The target was a bacterial toxin, possibly a single domain of it.

Target sequence: MKQIRFNQDKNKKLKLTRGISFDEIAEIIKKVKTTTIEHPNKERYPKQRILLAKIRNHIYAVPFVEEVEYIFLKTIYPSEKYTKKLLKVK

Starting nanobody, numbered sequentially like the target: EVQLVESGGGLVQAGGSLRLSCVASGIIDDDDALAWYRQPPGNERDWVATIYGDDTQYADSVKGRFTVSRDNAKNTLYLQMNSLEPEDTATYYCWDYDNEIWGQGTLVTVSS

Predicted structure:
């Protein structure tokens, strides 16, 4: 499994403002196989994909850049689309 | 630090249309996840729409009526609101998931 990297200042801000963090995402990636989807603009961002992670009955989208030795997590936003599609909750 | 400023709110009759703008003081691009939220009077802030790259998502209550878009050259996020209903009355805020900041909000009032 590749090393997981992210901006530490952003991680602190996420935790303070939304109560979620890249640390949480990294732990999920280590424990379970996660779904990834293509970046919506592959032509412009060919190294980027979006990881879908479940946190507390909601699916979060995590755009990331894949490099040879590591992945870099860019941000976290909730996905209402995938929450409905992948979870039995309405 | 990035700042967001919403504009375009006002009073409109039911069935009407408005276009909201959110101008960022910093550079935004397709790799930034941006959203619109709204706070109806006396209620909590509710999610409306999100845009990341060409991917858009909408709350069920606005799907088919609202369109989120962005103009990266102008560092601006838009919300086109059509077929407005009195229930759409709220202060509308833009949100930047990357920078974790809110705008100040713009008031939309839809009269019957």
């Amino acid at each position: 499994m590749k090393q997981i990297r992210f901006n530490q200042d952003k991680n602190k801000k996420l935790k303070l403002t939304r109560g979620i963090s890249f640390d949480e995402i990294a732990e999920i990636i280590k424990k379970v196989k996660t779904t990834t989807i293509e970046h919506p603009n592959k032509e412009r961002y060919p190294k980027q994909r979006i990881l879908l992670a479940k946190i507390r009955n909601h699916i979060y989208a995590v755009p990331f850049v894949e490099e040879v030795e590591y992945i870099f997590l860019k941000t976290i936003y909730p996905s209402e689309k995938y929450t409905k599609k992948l979870l039995k909750v309405k | 630090e990035v700042q967001l400023v919403e504009s375009g709110g006002g009073l409109v009759q039911a069935g009407g249309s408005l276009r909201l703008s959110c101008v960022a003081s910093g550079i935004i691009d397709d790799d930034d996840a941006l959203a619109w939220y709204r706070q109806p009077p006396g209620n909590e802030r509710d999610w409306v729409a999100t845009i990341y790259g060409d991917d858009t998502q909408y709350a069920d209550s606005v799907k088919g009526r609202f369109t989120v878009s962005r103009d990266n050259a102008k560092n601006t996020l838009y919300l086109q609101m059509n077929s407005l209903e009195p229930e759409d009355t709220a202060t509308y805020y833009c949100w930047d998931y990357d920078n974790e900041i809110w705008g100040q909000g713009t008031l939309v009032t839809v009269s019957s």

All structures and effects on binding were computed from a model's assessment of the interface, and none was measured.

The first candidate changed the binder's Asp55 to Gly in CDR2 and Glu100 to Tyr in CDR3, and was a poorer predicted binder than the starting design. Asp55 had rested against target Pro40. Glu100 had lain along a target helix, hydrogen bonding to Thr17 and forming a salt bridge with Arg18. The variant could not be placed reliably, so its new contacts were unknown.

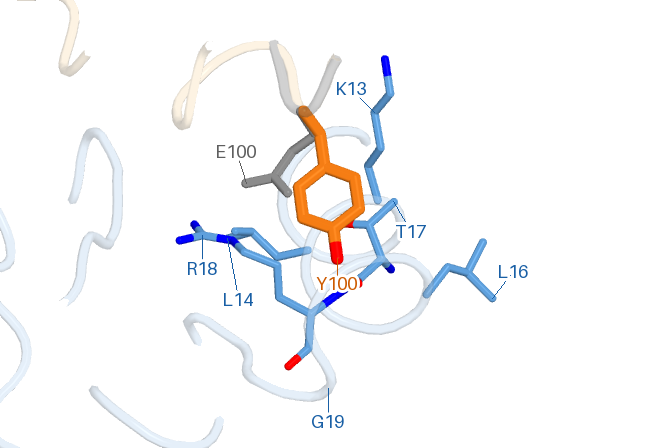
Glu100 to Tyr near target Lys13, Thr17 and Arg18, overlaid on the earlier pose, with the old side chain gray, the new one orange and target residues blue. Dashes in these pictures mark polar contacts in a single prediction; the description keeps to bonds found in a majority of the models.

Pairing Tyr52 to Trp in CDR2 with Glu100 to Tyr was predicted to be harmful. Tyr52 had hydrogen bonded to target His39 and nestled among Pro40, Ile50, Pro63 and Tyr77. A larger ring may have fitted poorly there, but the pose was uncertain and the two effects were inseparable.

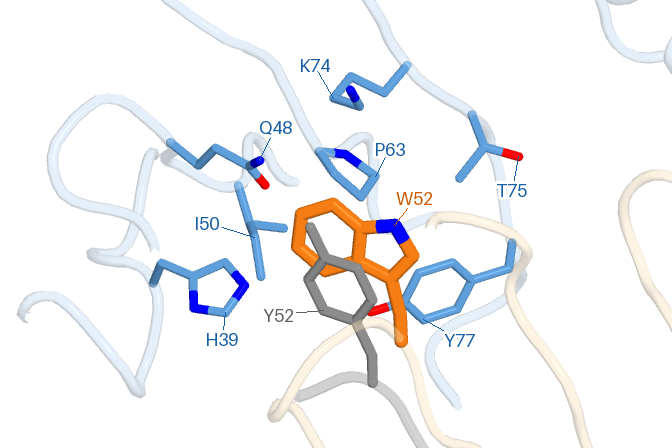
Tyr52 to Trp among target His39, Ile50, Pro63 and Tyr77.

Tyr97 to Ile with Glu100 to Arg, both in CDR3, gave a poorer predicted binder. The Tyr97 ring had contacted target Arg18, Tyr77 and Pro78. No dependable pose emerged, though Ile offered less flat surface and Arg would have brought positive charge near target Lys13 and Arg18.

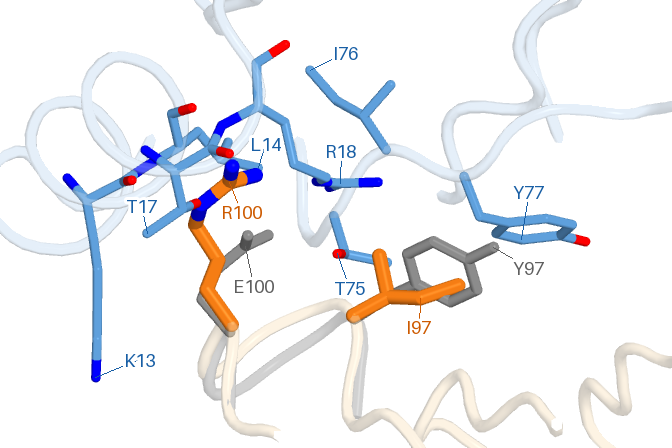
Tyr97 to Ile and Glu100 to Arg, overlaid on the earlier pose, near target Lys13, Arg18 and Tyr77.

Asp30 to Pro in CDR1, combined with Tyr52 to Leu, was predicted to be very harmful. Asp30 had hydrogen bonded to target Asn41 and leaned on Tyr45. Pro restricts the backbone and Leu lacks Tyr's ring and hydroxyl, so either could have contributed. The binding geometry remained unresolved.

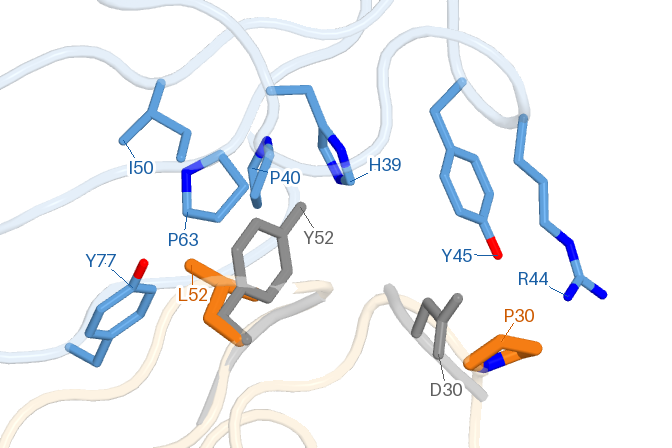
Tyr52 to Leu and Asp30 to Pro near target His39, Tyr45, Pro63 and Tyr77.

Gly53 to Gln, alone in CDR2, was predicted to be helpful, and this candidate became the current lead. Gly had only grazed target Pro40, whereas Gln hydrogen bonded to target His39 and Gln48 and lay against Tyr45. Its amide, both a donor and an acceptor, appeared to fill an unused polar site. Nearby, the binder's Asp30 moved its hydrogen bond from target Asn41 to Tyr45, Asp54 took up Asn41, and Tyr52 lost its bond to His39.

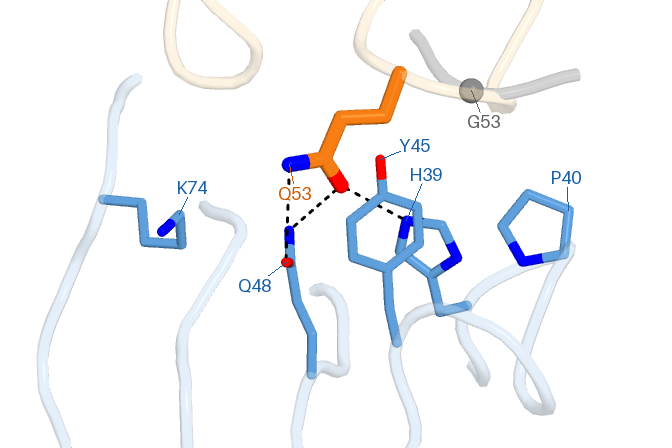
Gly53 to Gln beside target His39, Tyr45 and Gln48.

Changing Gln53 to Arg produced a much poorer predicted binder than the current lead. The bonds to target His39 and Gln48 gave way to an uncertain pose. Arg may have been too long for the site, or its charge unwelcome near target Lys74.

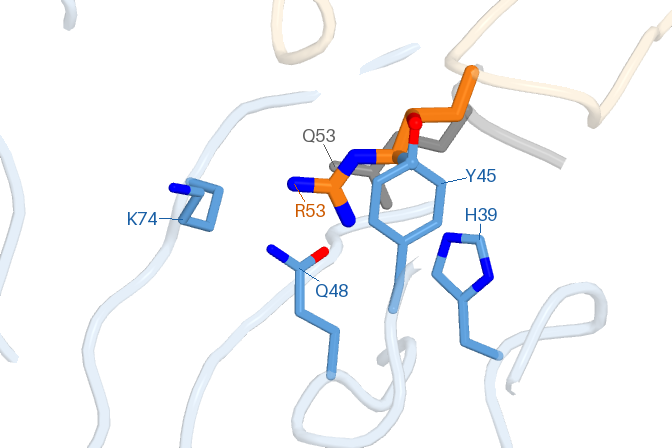
Gln53 to Arg near target His39, Gln48 and Lys74.

The next candidate carried Asp32 to Trp in CDR1 and Gln57 to Tyr in CDR2, a pair predicted to be strongly harmful. Asp32 had no consistent target contact, but Gln57 had hydrogen bonded to target Ser79 and the Lys81 backbone. Either bulky ring might have disturbed the fit, which could not be modelled with confidence.

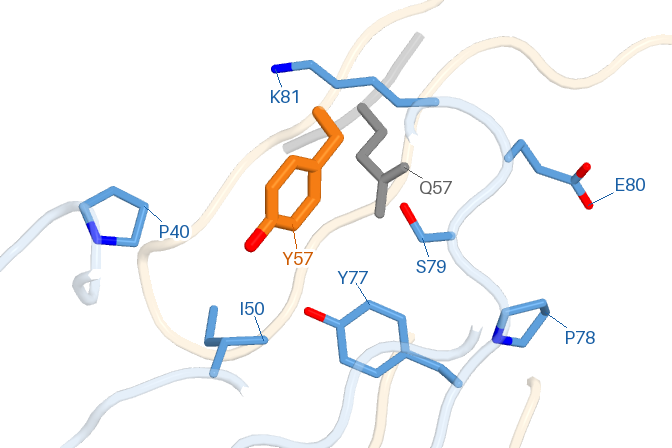
Gln57 to Tyr near target Ser79, Glu80 and Lys81.

With Gln53 to Glu and Gln57 to His, the nanobody was a poorer predicted binder. Both glutamines had hydrogen bonded to the target. Glu cannot donate as an amide does, and His has a shorter reach, but without a reliable pose these explanations stayed tentative.

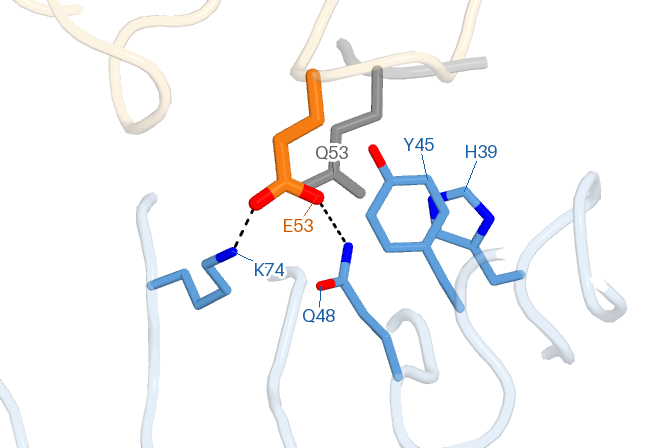
Gln53 to Glu near target His39, Tyr45 and Gln48.

Gln53 to Leu on its own was predicted to be harmful. Leu kept the contact with target Tyr45 but could not hydrogen bond to His39 or Gln48, and the binder's Asp30 lost its bond to target Tyr45. In this background, nonpolar contact apparently did not make up for the amide.

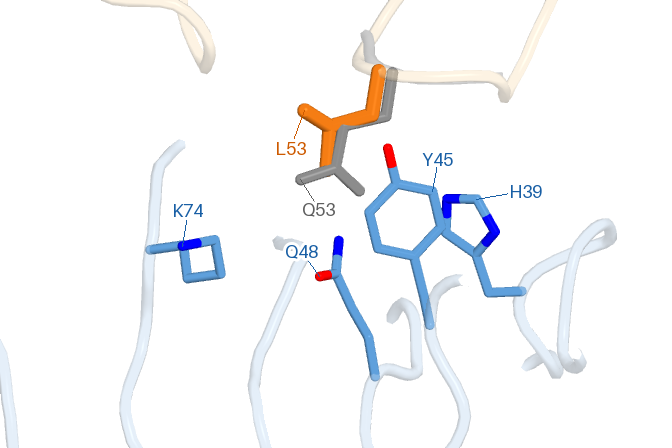
Gln53 to Leu near target His39, Tyr45 and Gln48.

Gln57 to Glu together with Glu100 to Gly yielded a much better predicted binder, which became the current lead. Glu57 kept the bonds to target Ser79 and the Lys81 backbone and added one to the Glu80 backbone, as suits a carboxylate near the start of a helix. Gly100 gave up the bonds to target Thr17 and Arg18, while the binder's Trp95 and Tyr97 settled against Arg18 and Asp98 against target Lys10. Removing the side chain may have let CDR3 sit closer.

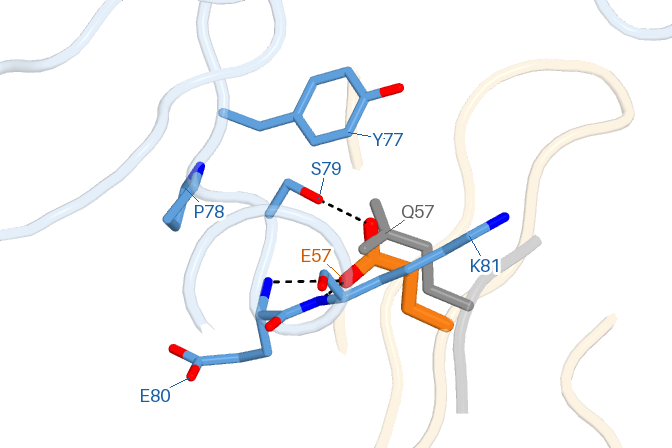
Gln57 to Glu beside target Ser79, Glu80 and Lys81.

Gln53 to Leu with Glu57 to Gln was predicted to be harmless but no improvement, and neither was kept. Leu53 traded a hydrogen bond to target His39 for nonpolar contact, and Gln57 retained only the bond to target Ser79. This candidate differed from the earlier Leu53 variant solely by Gly100, yet fared far better, pointing to Gly100 as the main source of the preceding gain.

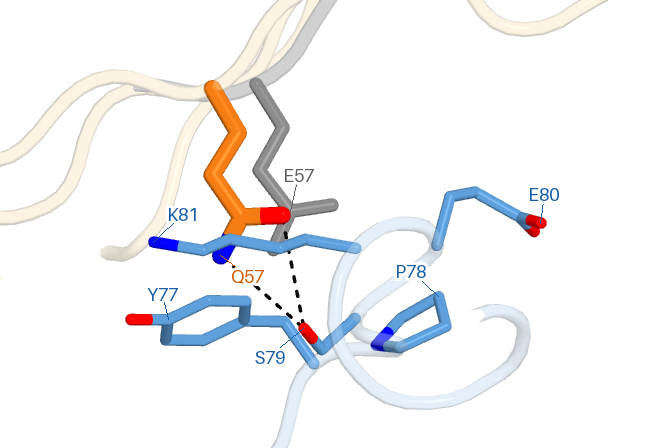
Glu57 to Gln beside target Ser79, Glu80 and Lys81.

A candidate with Tyr52 to Ile and Asp55 to Ser was a far poorer predicted binder. Ile52 still touched target Thr75 and Tyr77 but lost Pro63 and a hydrogen bond to Gln48. Ser55 lost Asp's bond to target Tyr77 and scarcely reached Pro40. The shorter side chains probably left this patch underfilled.

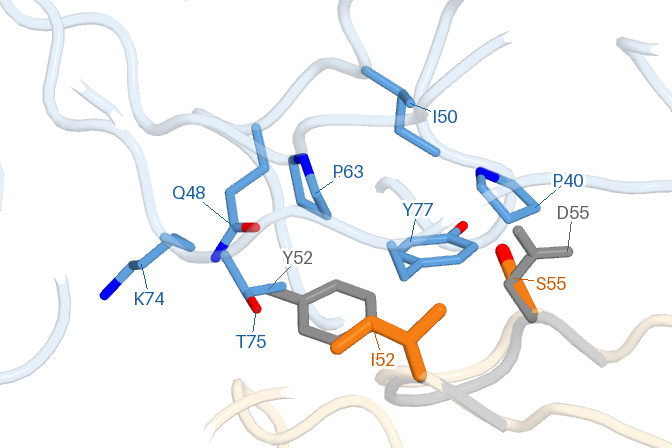
Tyr52 to Ile and Asp55 to Ser near target Pro40, Gln48, Pro63 and Tyr77.

Asp30 to Glu and Asp55 to Val were jointly predicted to be helpful, and both passed into the current lead. Glu30 lost a salt bridge with target Arg44 and a hydrogen bond to Tyr45, so its contacts did not explain the gain. Val55 exchanged the bond to target Tyr77 for contact with Pro40, and the binder's Tyr52 gained packing against target Gln48. A nonpolar side chain plausibly suited the proline ring, although Val55 was not tested alone.

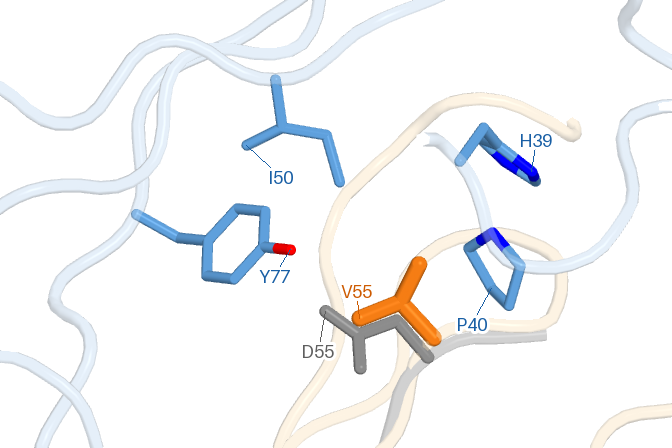
Asp55 to Val near target Pro40, Ile50 and Tyr77.

Asp54 to Glu in CDR2 with Asn99 to Leu in CDR3 was predicted to be neutral, leaving the current lead in place. Glu54 kept the hydrogen bond to target Asn41 and reached Arg44 for a salt bridge, while Leu99 lost Asn's bond to target Lys13. The changes may have cancelled, or each may have mattered little.

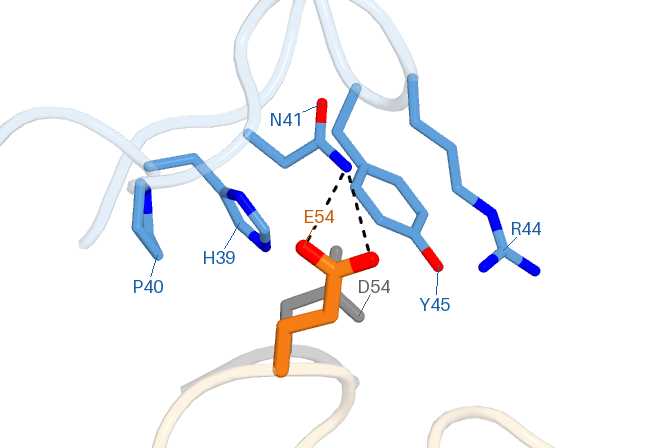
Asp54 to Glu beside target Asn41 and Arg44.

Asp32 to Tyr plus Asn99 to Leu was neither a better nor a poorer predicted binder, and was set aside. A salt bridge with target Lys10 and the hydrogen bond to Lys13 both dwindled to glancing contacts. The binder's Glu30 gained a hydrogen bond and packing with target Tyr45, possibly compensating.

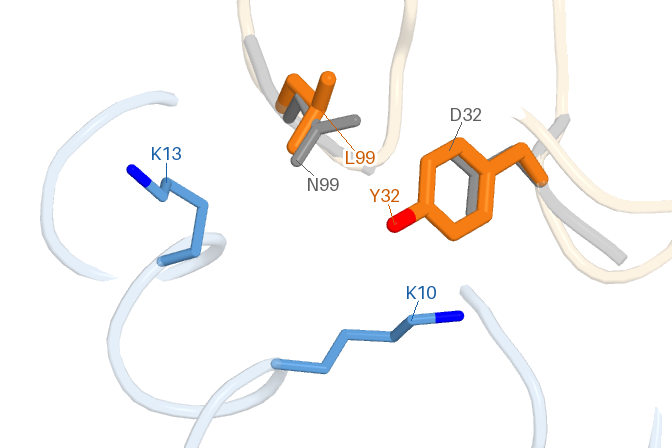
Asn99 to Leu and Asp32 to Tyr near target Lys10 and Lys13.

Combining Asp32 to Tyr with Asp54 to Glu was predicted to be harmless, without displacing the current lead. Tyr32 gave up the salt bridge with target Lys10, Glu54 formed one with target Arg44, and the binder's Glu30 again engaged target Tyr45. These charge pairs seemed to be exchangeable at little cost.

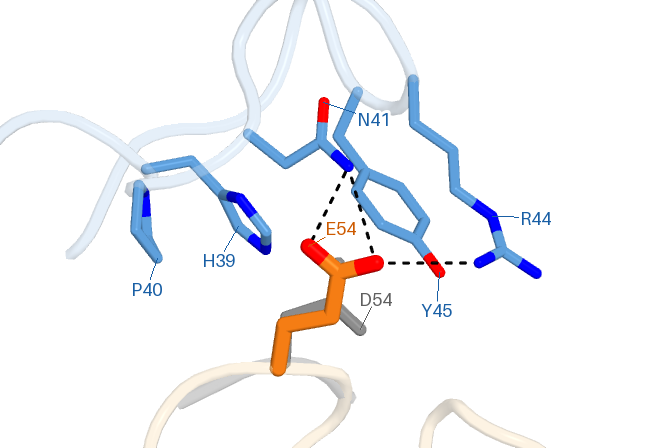
Asp54 to Glu near target Pro40, Asn41 and Arg44.

Ile28 to Leu in CDR1 with Asp54 to Glu made no appreciable difference to predicted binding and was not retained. Neither residue at position 28 touched the target consistently. Glu54 reproduced Asp's contacts with target Asn41, this time without a salt bridge to Arg44, so the interface was essentially unchanged.

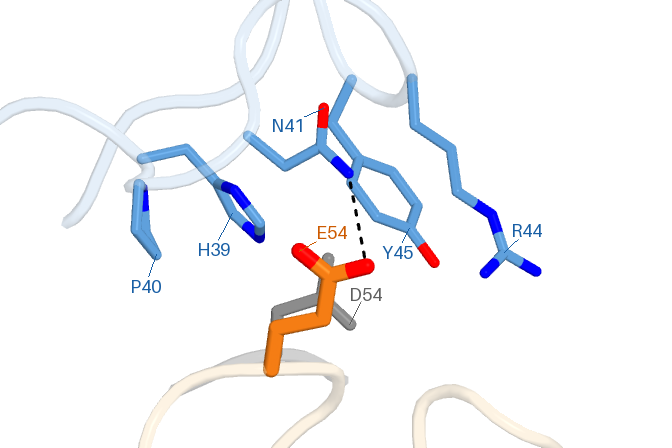
Asp54 to Glu near target Asn41, Arg44 and Tyr45.

The best design overall carried Asp30 to Glu, Gly53 to Gln, Asp55 to Val, Gln57 to Glu and Glu100 to Gly. It was a far better predicted binder than the starting nanobody, with a confidently modelled interface.

Final sequence: EVQLVESGGGLVQAGGSLRLSCVASGIIDEDDALAWYRQPPGNERDWVATIYQDVTEYADSVKGRFTVSRDNAKNTLYLQMNSLEPEDTATYYCWDYDNGIWGQGTLVTVSS

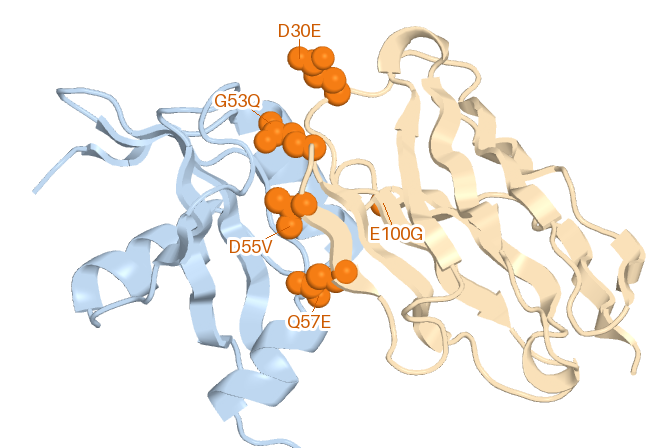
The final complex, with the target pale blue, the binder pale orange and the side chains differing from the start as orange spheres.

The predictions favored a binder anchored through CDR2. They preferred Tyr52 against target Gln48, Pro63, Thr75 and Tyr77, and an amide at position 53 for target His39 and Gln48, although Leu was tolerated alongside Gly100. Val55 suited target Pro40, and Glu or Gln at position 57 served target Ser79. In CDR3, they favored Gly100, with Trp95 and Tyr97 lying against target Arg18. The binder's Asp31, Asp60 and Asp98 paired with target Lys74, Lys84 and Lys10, respectively, but were never varied. Positions 28, 54 and 99 accepted the substitutions tried, and position 32 accepted Tyr.

The clearest substitution to avoid was Arg at position 53. On evidence from paired substitutions only, the predictions also disfavored replacing Tyr52 or Tyr97, and placing Pro at 30, Trp at 32, Gly or Ser at 55, Glu at 53, a ring at 57, or Tyr or Arg at 100.